Student: The target is a DUF1311 domain-containing protein from Acinetobacter: MKKLMVTSSLLILGLQAAYADSKVSNQYTICMNKAGNTATMVQCLSNETARQDARLNKAYNGLISKQSKTRKQELQTAQRLWIKYRDANCKFYLDPNGGTIAQVKSANCVMNETLKRANELENLASL

The starting nanobody is: QGQLVESGGGLVQPGGSLRLSCADAGDTDGSGYRAWYRQAPGKERELVARIYSSVLAYYADFVKGRFTISRDNAKSTLYLQMNSLKPEDTAMYYCARSDGGGFEEAYWGQGTRVTVSA

Backbone model:
């Protein structure tokens, strides 16, 4: 479906607006559409988190290579604090009374935070 | 903070199991990501599994279904449960912790050897 999340994709005509800001992979969308239970959903989210983590690290390395020594240290400090924030925030989503859905919510938090940070670092690296 | 110590390696028959442990005294809050890597003789070091926080893990394609990464935050210990071991799993296994920025900032252990042979 060319949902627009959205959209289209299809048309490869570049329905770029349909994919604005999300930047999840097509692989993730296909995986989630086929998922039939929470364990499969968590696997989809885990695989997408690995893809978004790779985006993030590529952007981070590109950005940090352009900085003076002092500015590298500032970016490293920010990245370390961001990782601590992501981990604490997403652990809150893991409601101990929430069963397997809580695992999905926590994994979704990790994936989305990683995606947002990758976007931010790409923008800072002059994209 | 750079004091990662692996244990639990050894000699095991094909089909057997091992549980690797990585004590990380510098990991007091459990934040960041933790990983197991391995290096077989003559090969490059390769990712086995990575855990994001306490709840989300990624596994390399070759280990799906056989290994489980986990962390006990109270003990500051990372685990790799390895089941259905194959001779191809023979390698030195290393744990790593990174607080950000890829692995140029990572802390590494000295490794524990796993040998899978009849």
């Amino acid at each position: 479906m060319k949902k627009l999340m959205v959209t289209s994709s299809l048309l490869i005509l570049g329905l770029q607006a349909a994919y604005a800001d999300s930047k999840v992979s097509n692989q993730y969308t296909i995986c989630m559409n086929k998922a039939g239970n929470t364990a499969t959903m968590v696997q989809c989210l885990s695989n997408e988190t690995a893809r978004q983590d790779a985006r993030l690290n590529k952007a981070y390395n590109g950005l940090i290579s352009k900085q003076s020594k002092t500015r590298k240290q500032e970016l490293q400090t920010a990245q370390r604090l961001w990782i601590k924030y992501r981990d604490a925030n997403c652990k809150f989503y893991l409601d101990p009374n929430g069963g397997t859905i809580a695992q999905v919510k926590s994994a979704n938090c990790v994936m989305n935070e990683t995606l947002k940070r990758a976007n931010e670092l790409e923008n800072l690296a002059s994209l | 903070q750079g004091q990662l110590v692996e244990s639990g390696g050894g000699l095991v028959q094909p089909g057997g199991s091992l549980r690797l442990s990585c004590a990380d005294a510098g990991d007091t809050d459990g934040s960041g990501y933790r990983a197991w890597y391995r290096q077989a003789p003559g090969k490059e070091r390769e990712l086995v599994a990575r855990i994001y926080s306490s709840v989300l893990a990624y596994y390399a394609d070759f280990v799906k279904g056989r290994f489980t990464i986990s962390r006990d935050n109270a003990k500051s210990t990372l685990y790799l449960q390895m089941n259905s071991l194959k001779p191809e799993d023979t390698a030195m296994y290393y744990c790593a912790r990174s607080d950000g920025g890829g692995f140029e900032e990572a802390y590494w252990g000295q490794g524990t050897r796993v040998t899978v042979s009849a």

Tutor: All structures and binding effects here are computed predictions, not measurements.

Student: Numbering sequentially, binder S53 in CDR2 rests against target D87, and D99 in CDR3 against target R80. If we swap in S53Q/D99A, does the binder hold on any differently?

Tutor: Not really; predicted binding is about the same, so the starting design remains our template. The pose shifts, with Q53 hydrogen-bonding to the target's D87 backbone and A99 meeting its I83 and R86. Losses elsewhere, including binder D29's salt bridge to target K84, may offset the gains.

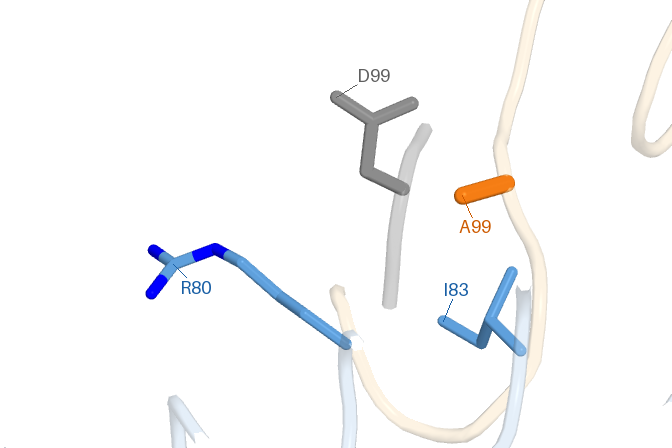
D99A near target R80 and I83, with the old side chain gray, the new one orange and target residues blue. Here and below, any dashes link polar atoms that lie close in one sampled model; the discussion ignores those that don't recur across predictions.

Student: In CDR3, G100 grazes target Q79 and I83, while F103 has no steady partner. Summarise the binding consequence of G100L/F103G.

Tutor: Enhanced binding is predicted, and this becomes the template. L100 lies against target Y60, Q76, Q79 and R80, and its backbone hydrogen-bonds to Q79. G103 only brushes target N57. Leucine plausibly covers surface that glycine leaves bare, though this variant cannot separate the substitutions.

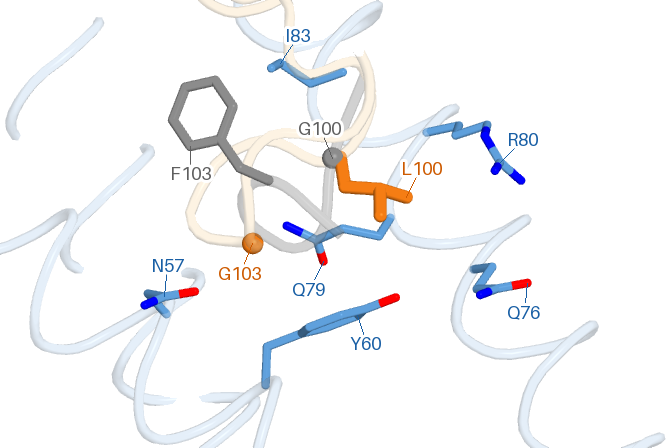
G100L/F103G with target N57, Y60, Q76, Q79, R80 and I83.

Student: In CDR2, V55 touches target L94, and Y58 touches target N47 and A50. Would V55I/Y58T be preferred over the template?

Tutor: Yes, it is predicted to bind better, and both substitutions carry forward. I55 spans target L94, Q103 and A107, while T58 sits against target S46. Isoleucine's extra carbon may improve the hydrophobic fit, but threonine could contribute too. The gain comes despite binder R50 losing its salt bridge to target D53.

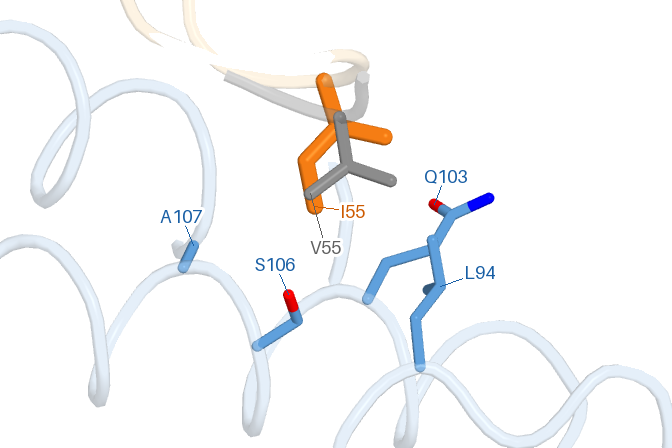
V55I with target L94, Q103, S106 and A107.

Student: S31 in CDR1 contacts target K84 and D87, and L100 now contacts target Q79 and R80. Does S31N/L100F impair binding?

Tutor: Yes, modelled binding is impaired. N31 keeps only target K84, and binder I55 loses target A107. F100 retains leucine's partners and adds target Q76, so the cost may lie in those losses or in fitting a rigid ring.

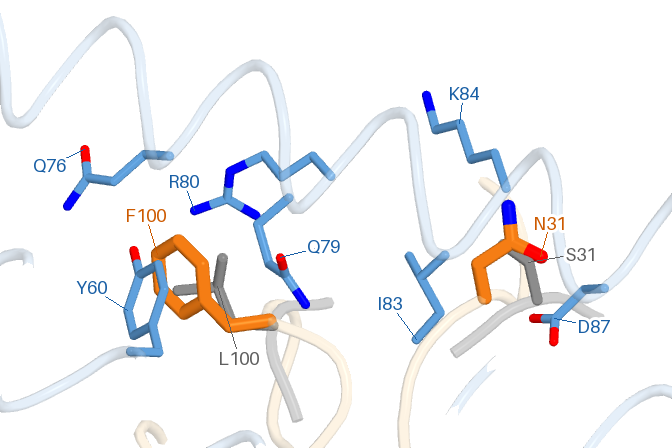
S31N/L100F with target Q76, Q79, R80, K84 and D87.

Student: The backbone of G32 in CDR1 hydrogen-bonds to target D87. Is G32R an upgrade?

Tutor: No, a predicted downgrade. That bond disappears, and the arginine lies beside target R80. Repulsion between the positive charges probably adds to the loss.

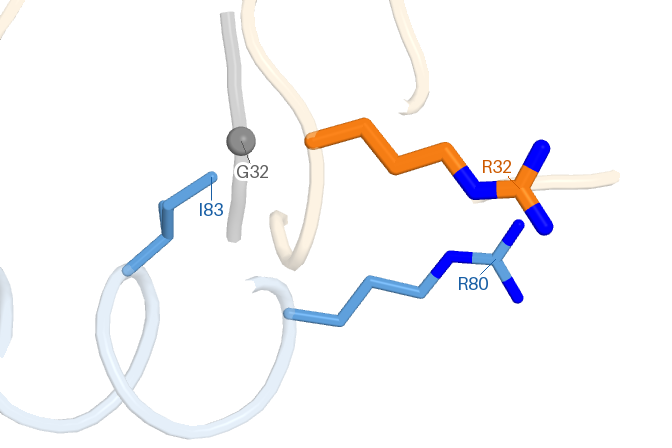
G32R near target R80 and I83, with the old binder laid onto the new pose.

Student: Next to that glycine, binder Y33 hydrogen-bonds to target D53 and R86 and leans on its I83. Would G32A/Y33R disrupt binding?

Tutor: Yes, severely, in the prediction. R33 forms a salt bridge with target D53 but gives up tyrosine's other partners, and A32 loses the bond to target D87. One charge pair apparently cannot replace that network, although either substitution could be responsible.

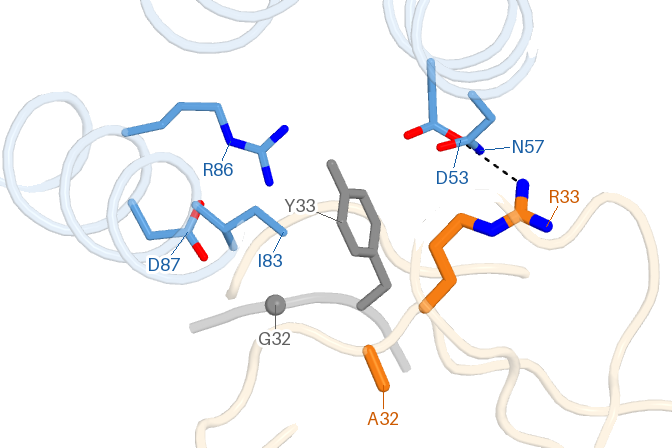
G32A/Y33R with target D53, N57, I83, R86 and D87.

Student: Binder I55 touches target L94, Q103 and A107, while G101 in CDR3 skims target D53, N57 and I83. Does swapping in I55F/G101H change the hold?

Tutor: Yes, it is expected to loosen. F55 adds target V42 and S106, and H101 meets target Y60 and Q79. However, binder Y33 and D99 lose packing against target I83 and R80, respectively, so the added bulk may displace useful contacts.

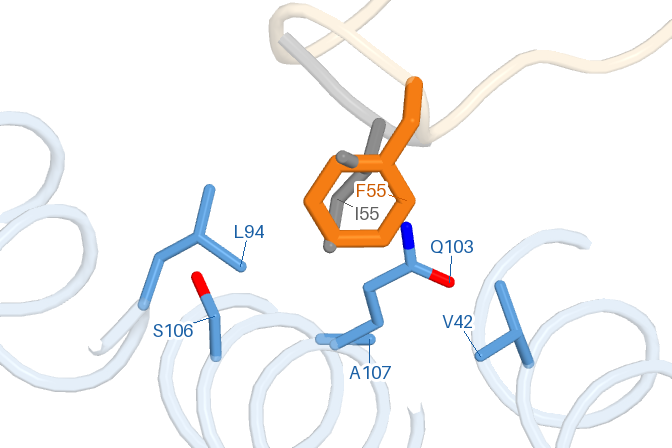
I55F with target V42, L94, Q103, S106 and A107.

Student: Binder S53 now just brushes target V110, and D99 forms a salt bridge with target R80. What is the binding consequence of S53G/D99G?

Tutor: Greatly reduced binding is predicted. Neither glycine makes much contact, the salt bridge goes, and the pose shifts, breaking binder Y33's hydrogen bonds. Lost charge pairing and floppier loops are both plausible causes.

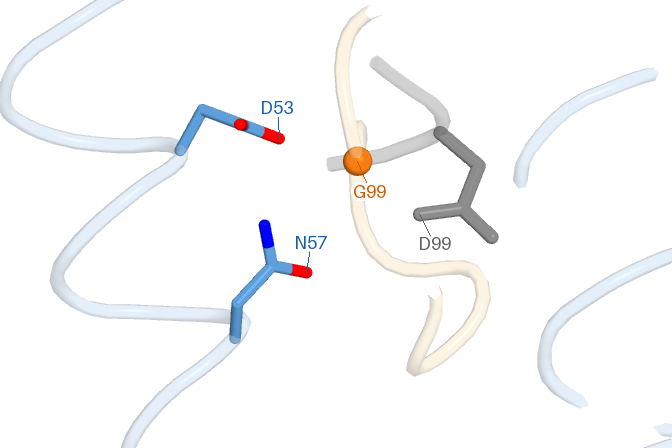
D99G near target D53 and N57, with the old binder laid onto the new pose.

Student: Binder S31 sits against target K84 and D87, and E104 in CDR3 hydrogen-bonds to target N61. Would S31A/E104D be preferred?

Tutor: No, the template is predicted to bind far better. D104 scarcely reaches target N61, probably because aspartate is shorter. A31 contacts target R80 and K84, binder D29 switches its salt bridge from K84 to R80, and binder G32 loses its bond to target D87. The damage could come from either loop.

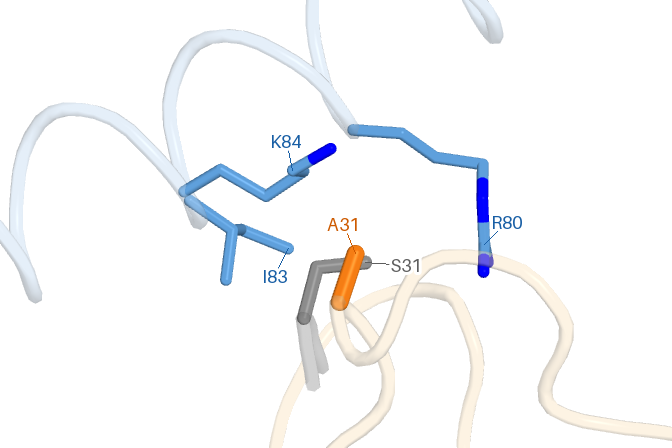
S31A near target R80, I83 and K84, with the old binder laid onto the new pose.

Student: Binder T58 touches target S46, and the backbone of G102 in CDR3 bonds to target D53 and N57. Does T58L/G102S impair binding?

Tutor: Yes, computed binding weakens. L58 trades target S46 for A50. S102 still hydrogen-bonds to both of glycine's partners, but binder Y33 loses its packing against target D53. These modest changes leave the cause unclear.

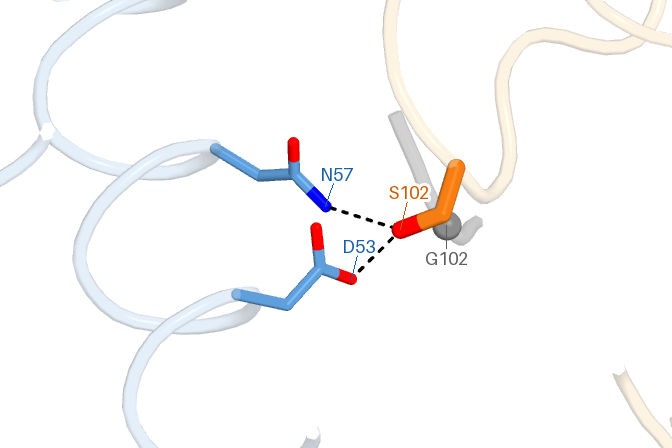
G102S with target D53 and N57.

Student: With binder I55 against target L94, Q103 and A107, and T58 against target S46, is I55L/T58N an upgrade?

Tutor: No, it is modelled as a downgrade. N58 gains hydrogen bonds to target S46, but L55 has no lasting contact. Leucine and isoleucine are the same size, so branching may matter on this patch.

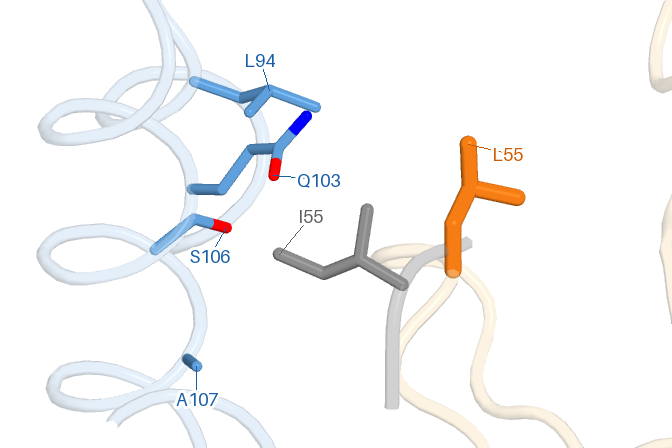
I55L with target L94, Q103, S106 and A107.

Student: Would T58Y/L100R disrupt binding, given threonine's contact with target S46 and leucine's with target Q79 and R80?

Tutor: Yes, weaker binding is predicted. Y58 returns to target N47 and A50, while R100 meets target Y60 and Q79 but leaves R80. A positive side chain may suit that arginine's neighbourhood poorly, though restoring the tyrosine could also cost something.

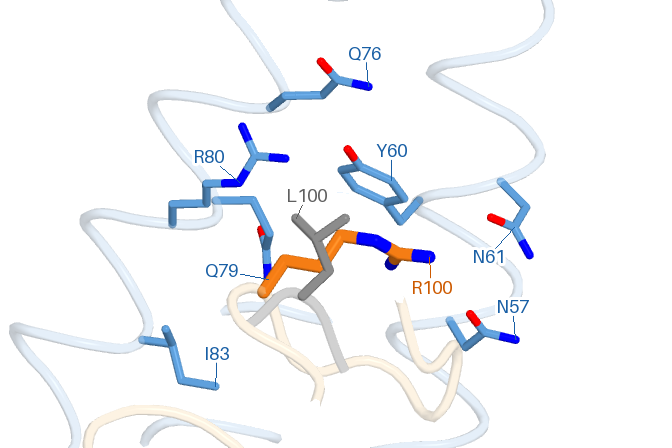
L100R with target Y60, Q76, Q79 and R80.

Student: Binder D99 pairs with target R80, and G101 lightly touches target D53, N57 and I83. If we swap in D99Q/G101F, is the hold any different?

Tutor: Yes, the predicted hold is much weaker. Neutral Q99 loses the salt bridge, and F101 settles against target Y60. Lost charge may matter, but the earlier variant containing D99A holds level on the starting template, so bulk at binder position 101 is also suspect.

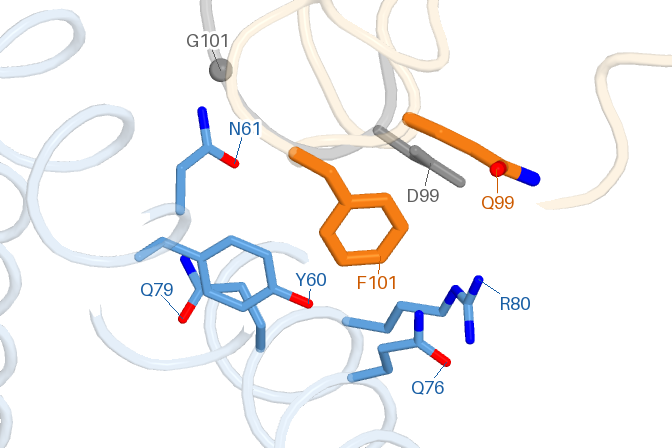
D99Q/G101F near target Y60, Q79 and R80, with the old binder laid onto the new pose.

Student: S54 in CDR2 makes only glancing contact with target L94. Summarise the consequence of S54M.

Tutor: Enhanced binding is predicted, and this becomes the template. M54 lies along target K91 and L94, where its flexible, nonpolar chain probably suits the leucine and the lysine's hydrocarbon stem. Neighbouring binder S53 gains a hydrogen bond to target D87 and packing against V110, although binder I55 loses target A107.

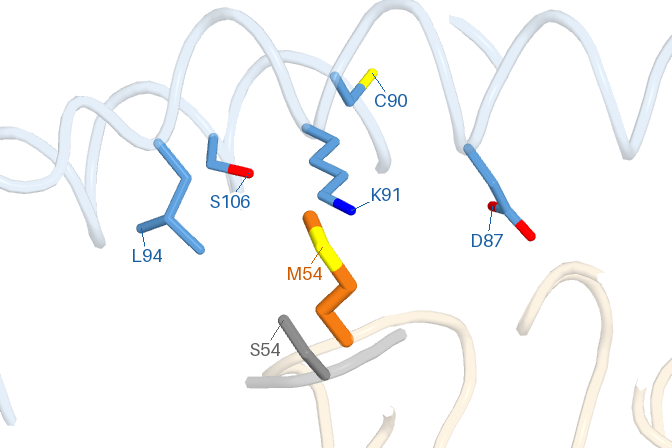
S54M with target D87, C90, K91, L94 and S106.

Student: Binder S31 still contacts target K84 and D87, and G101 still skims target D53, N57 and I83. Would S31H/G101N be preferred?

Tutor: No, the template is expected to bind far better. H31 moves to target N57 and I83, while N101 makes little contact. The pose shifts, and binder G32 and Y33 lose their bonds to target D87 and D53, respectively. One or both positions may lack room for larger residues.

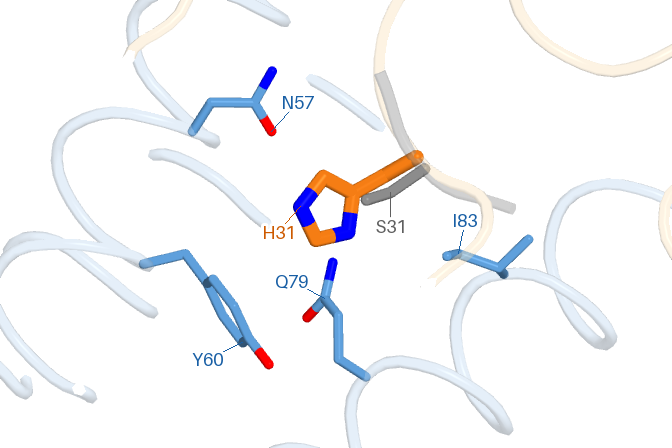
S31H near target N57, Y60, Q79 and I83, with the old binder laid onto the new pose.

Student: Binder L100 rests against target Q76, Q79 and R80. Does L100G impair binding?

Tutor: Yes, predicted binding is impaired. Glycine merely grazes target Q79 and I83, and binder S53 and M54 also lose contacts. This lone reversion supports the idea that leucine's packing contributes in its own right.

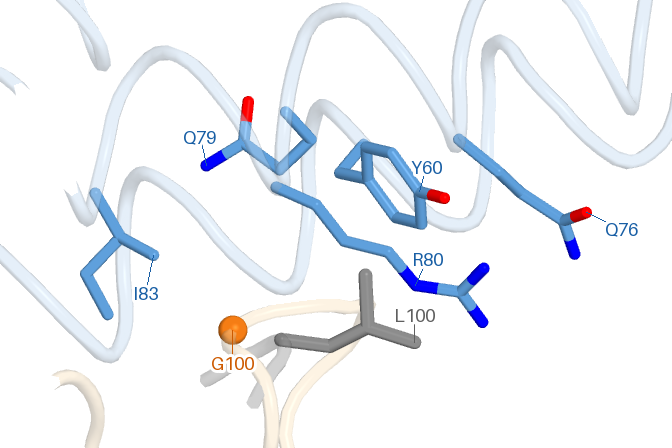
L100G with target Y60, Q76, Q79, R80 and I83.

Student: Which design comes out best overall?

Tutor: The one carrying S54M/V55I/Y58T/G100L/F103G, predicted to bind far better than the start: QGQLVESGGGLVQPGGSLRLSCADAGDTDGSGYRAWYRQAPGKERELVARIYSMILATYADFVKGRFTISRDNAKSTLYLQMNSLKPEDTAMYYCARSDLGGGEEAYWGQGTRVTVSA

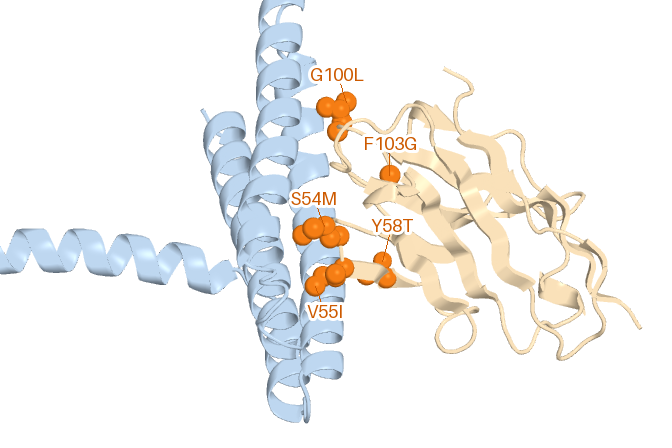
The final complex, with the target pale blue, the binder pale orange and side chains that differ from the start as orange spheres.

Student: What does this target want from a binder?

Tutor: The predictions favor medium-sized nonpolar side chains on this largely helical surface: binder M54 and I55 around target L94, and binder L100 against target Q76, Q79 and R80. Of these, M54 and L100 have support from single substitutions. Binder L56, never varied, covers target S46, T49, A107 and V110, with binder T58 also against S46.

They also favor keeping the polar network: binder Y33 bonded to target D53 and R86, acidic binder D29 and D99 paired with target K84 and R80, and binder E104 long enough to reach target N61. Small residues seem best at binder S31, G32, G101 and G102, with G32 and G102 bonding through their backbones.

They disfavor positive charge beside target R80 and, judging from paired substitutions, rings at binder positions 55, 100 and 101. Extra contacts tend not to help when they come at the expense of that polar network.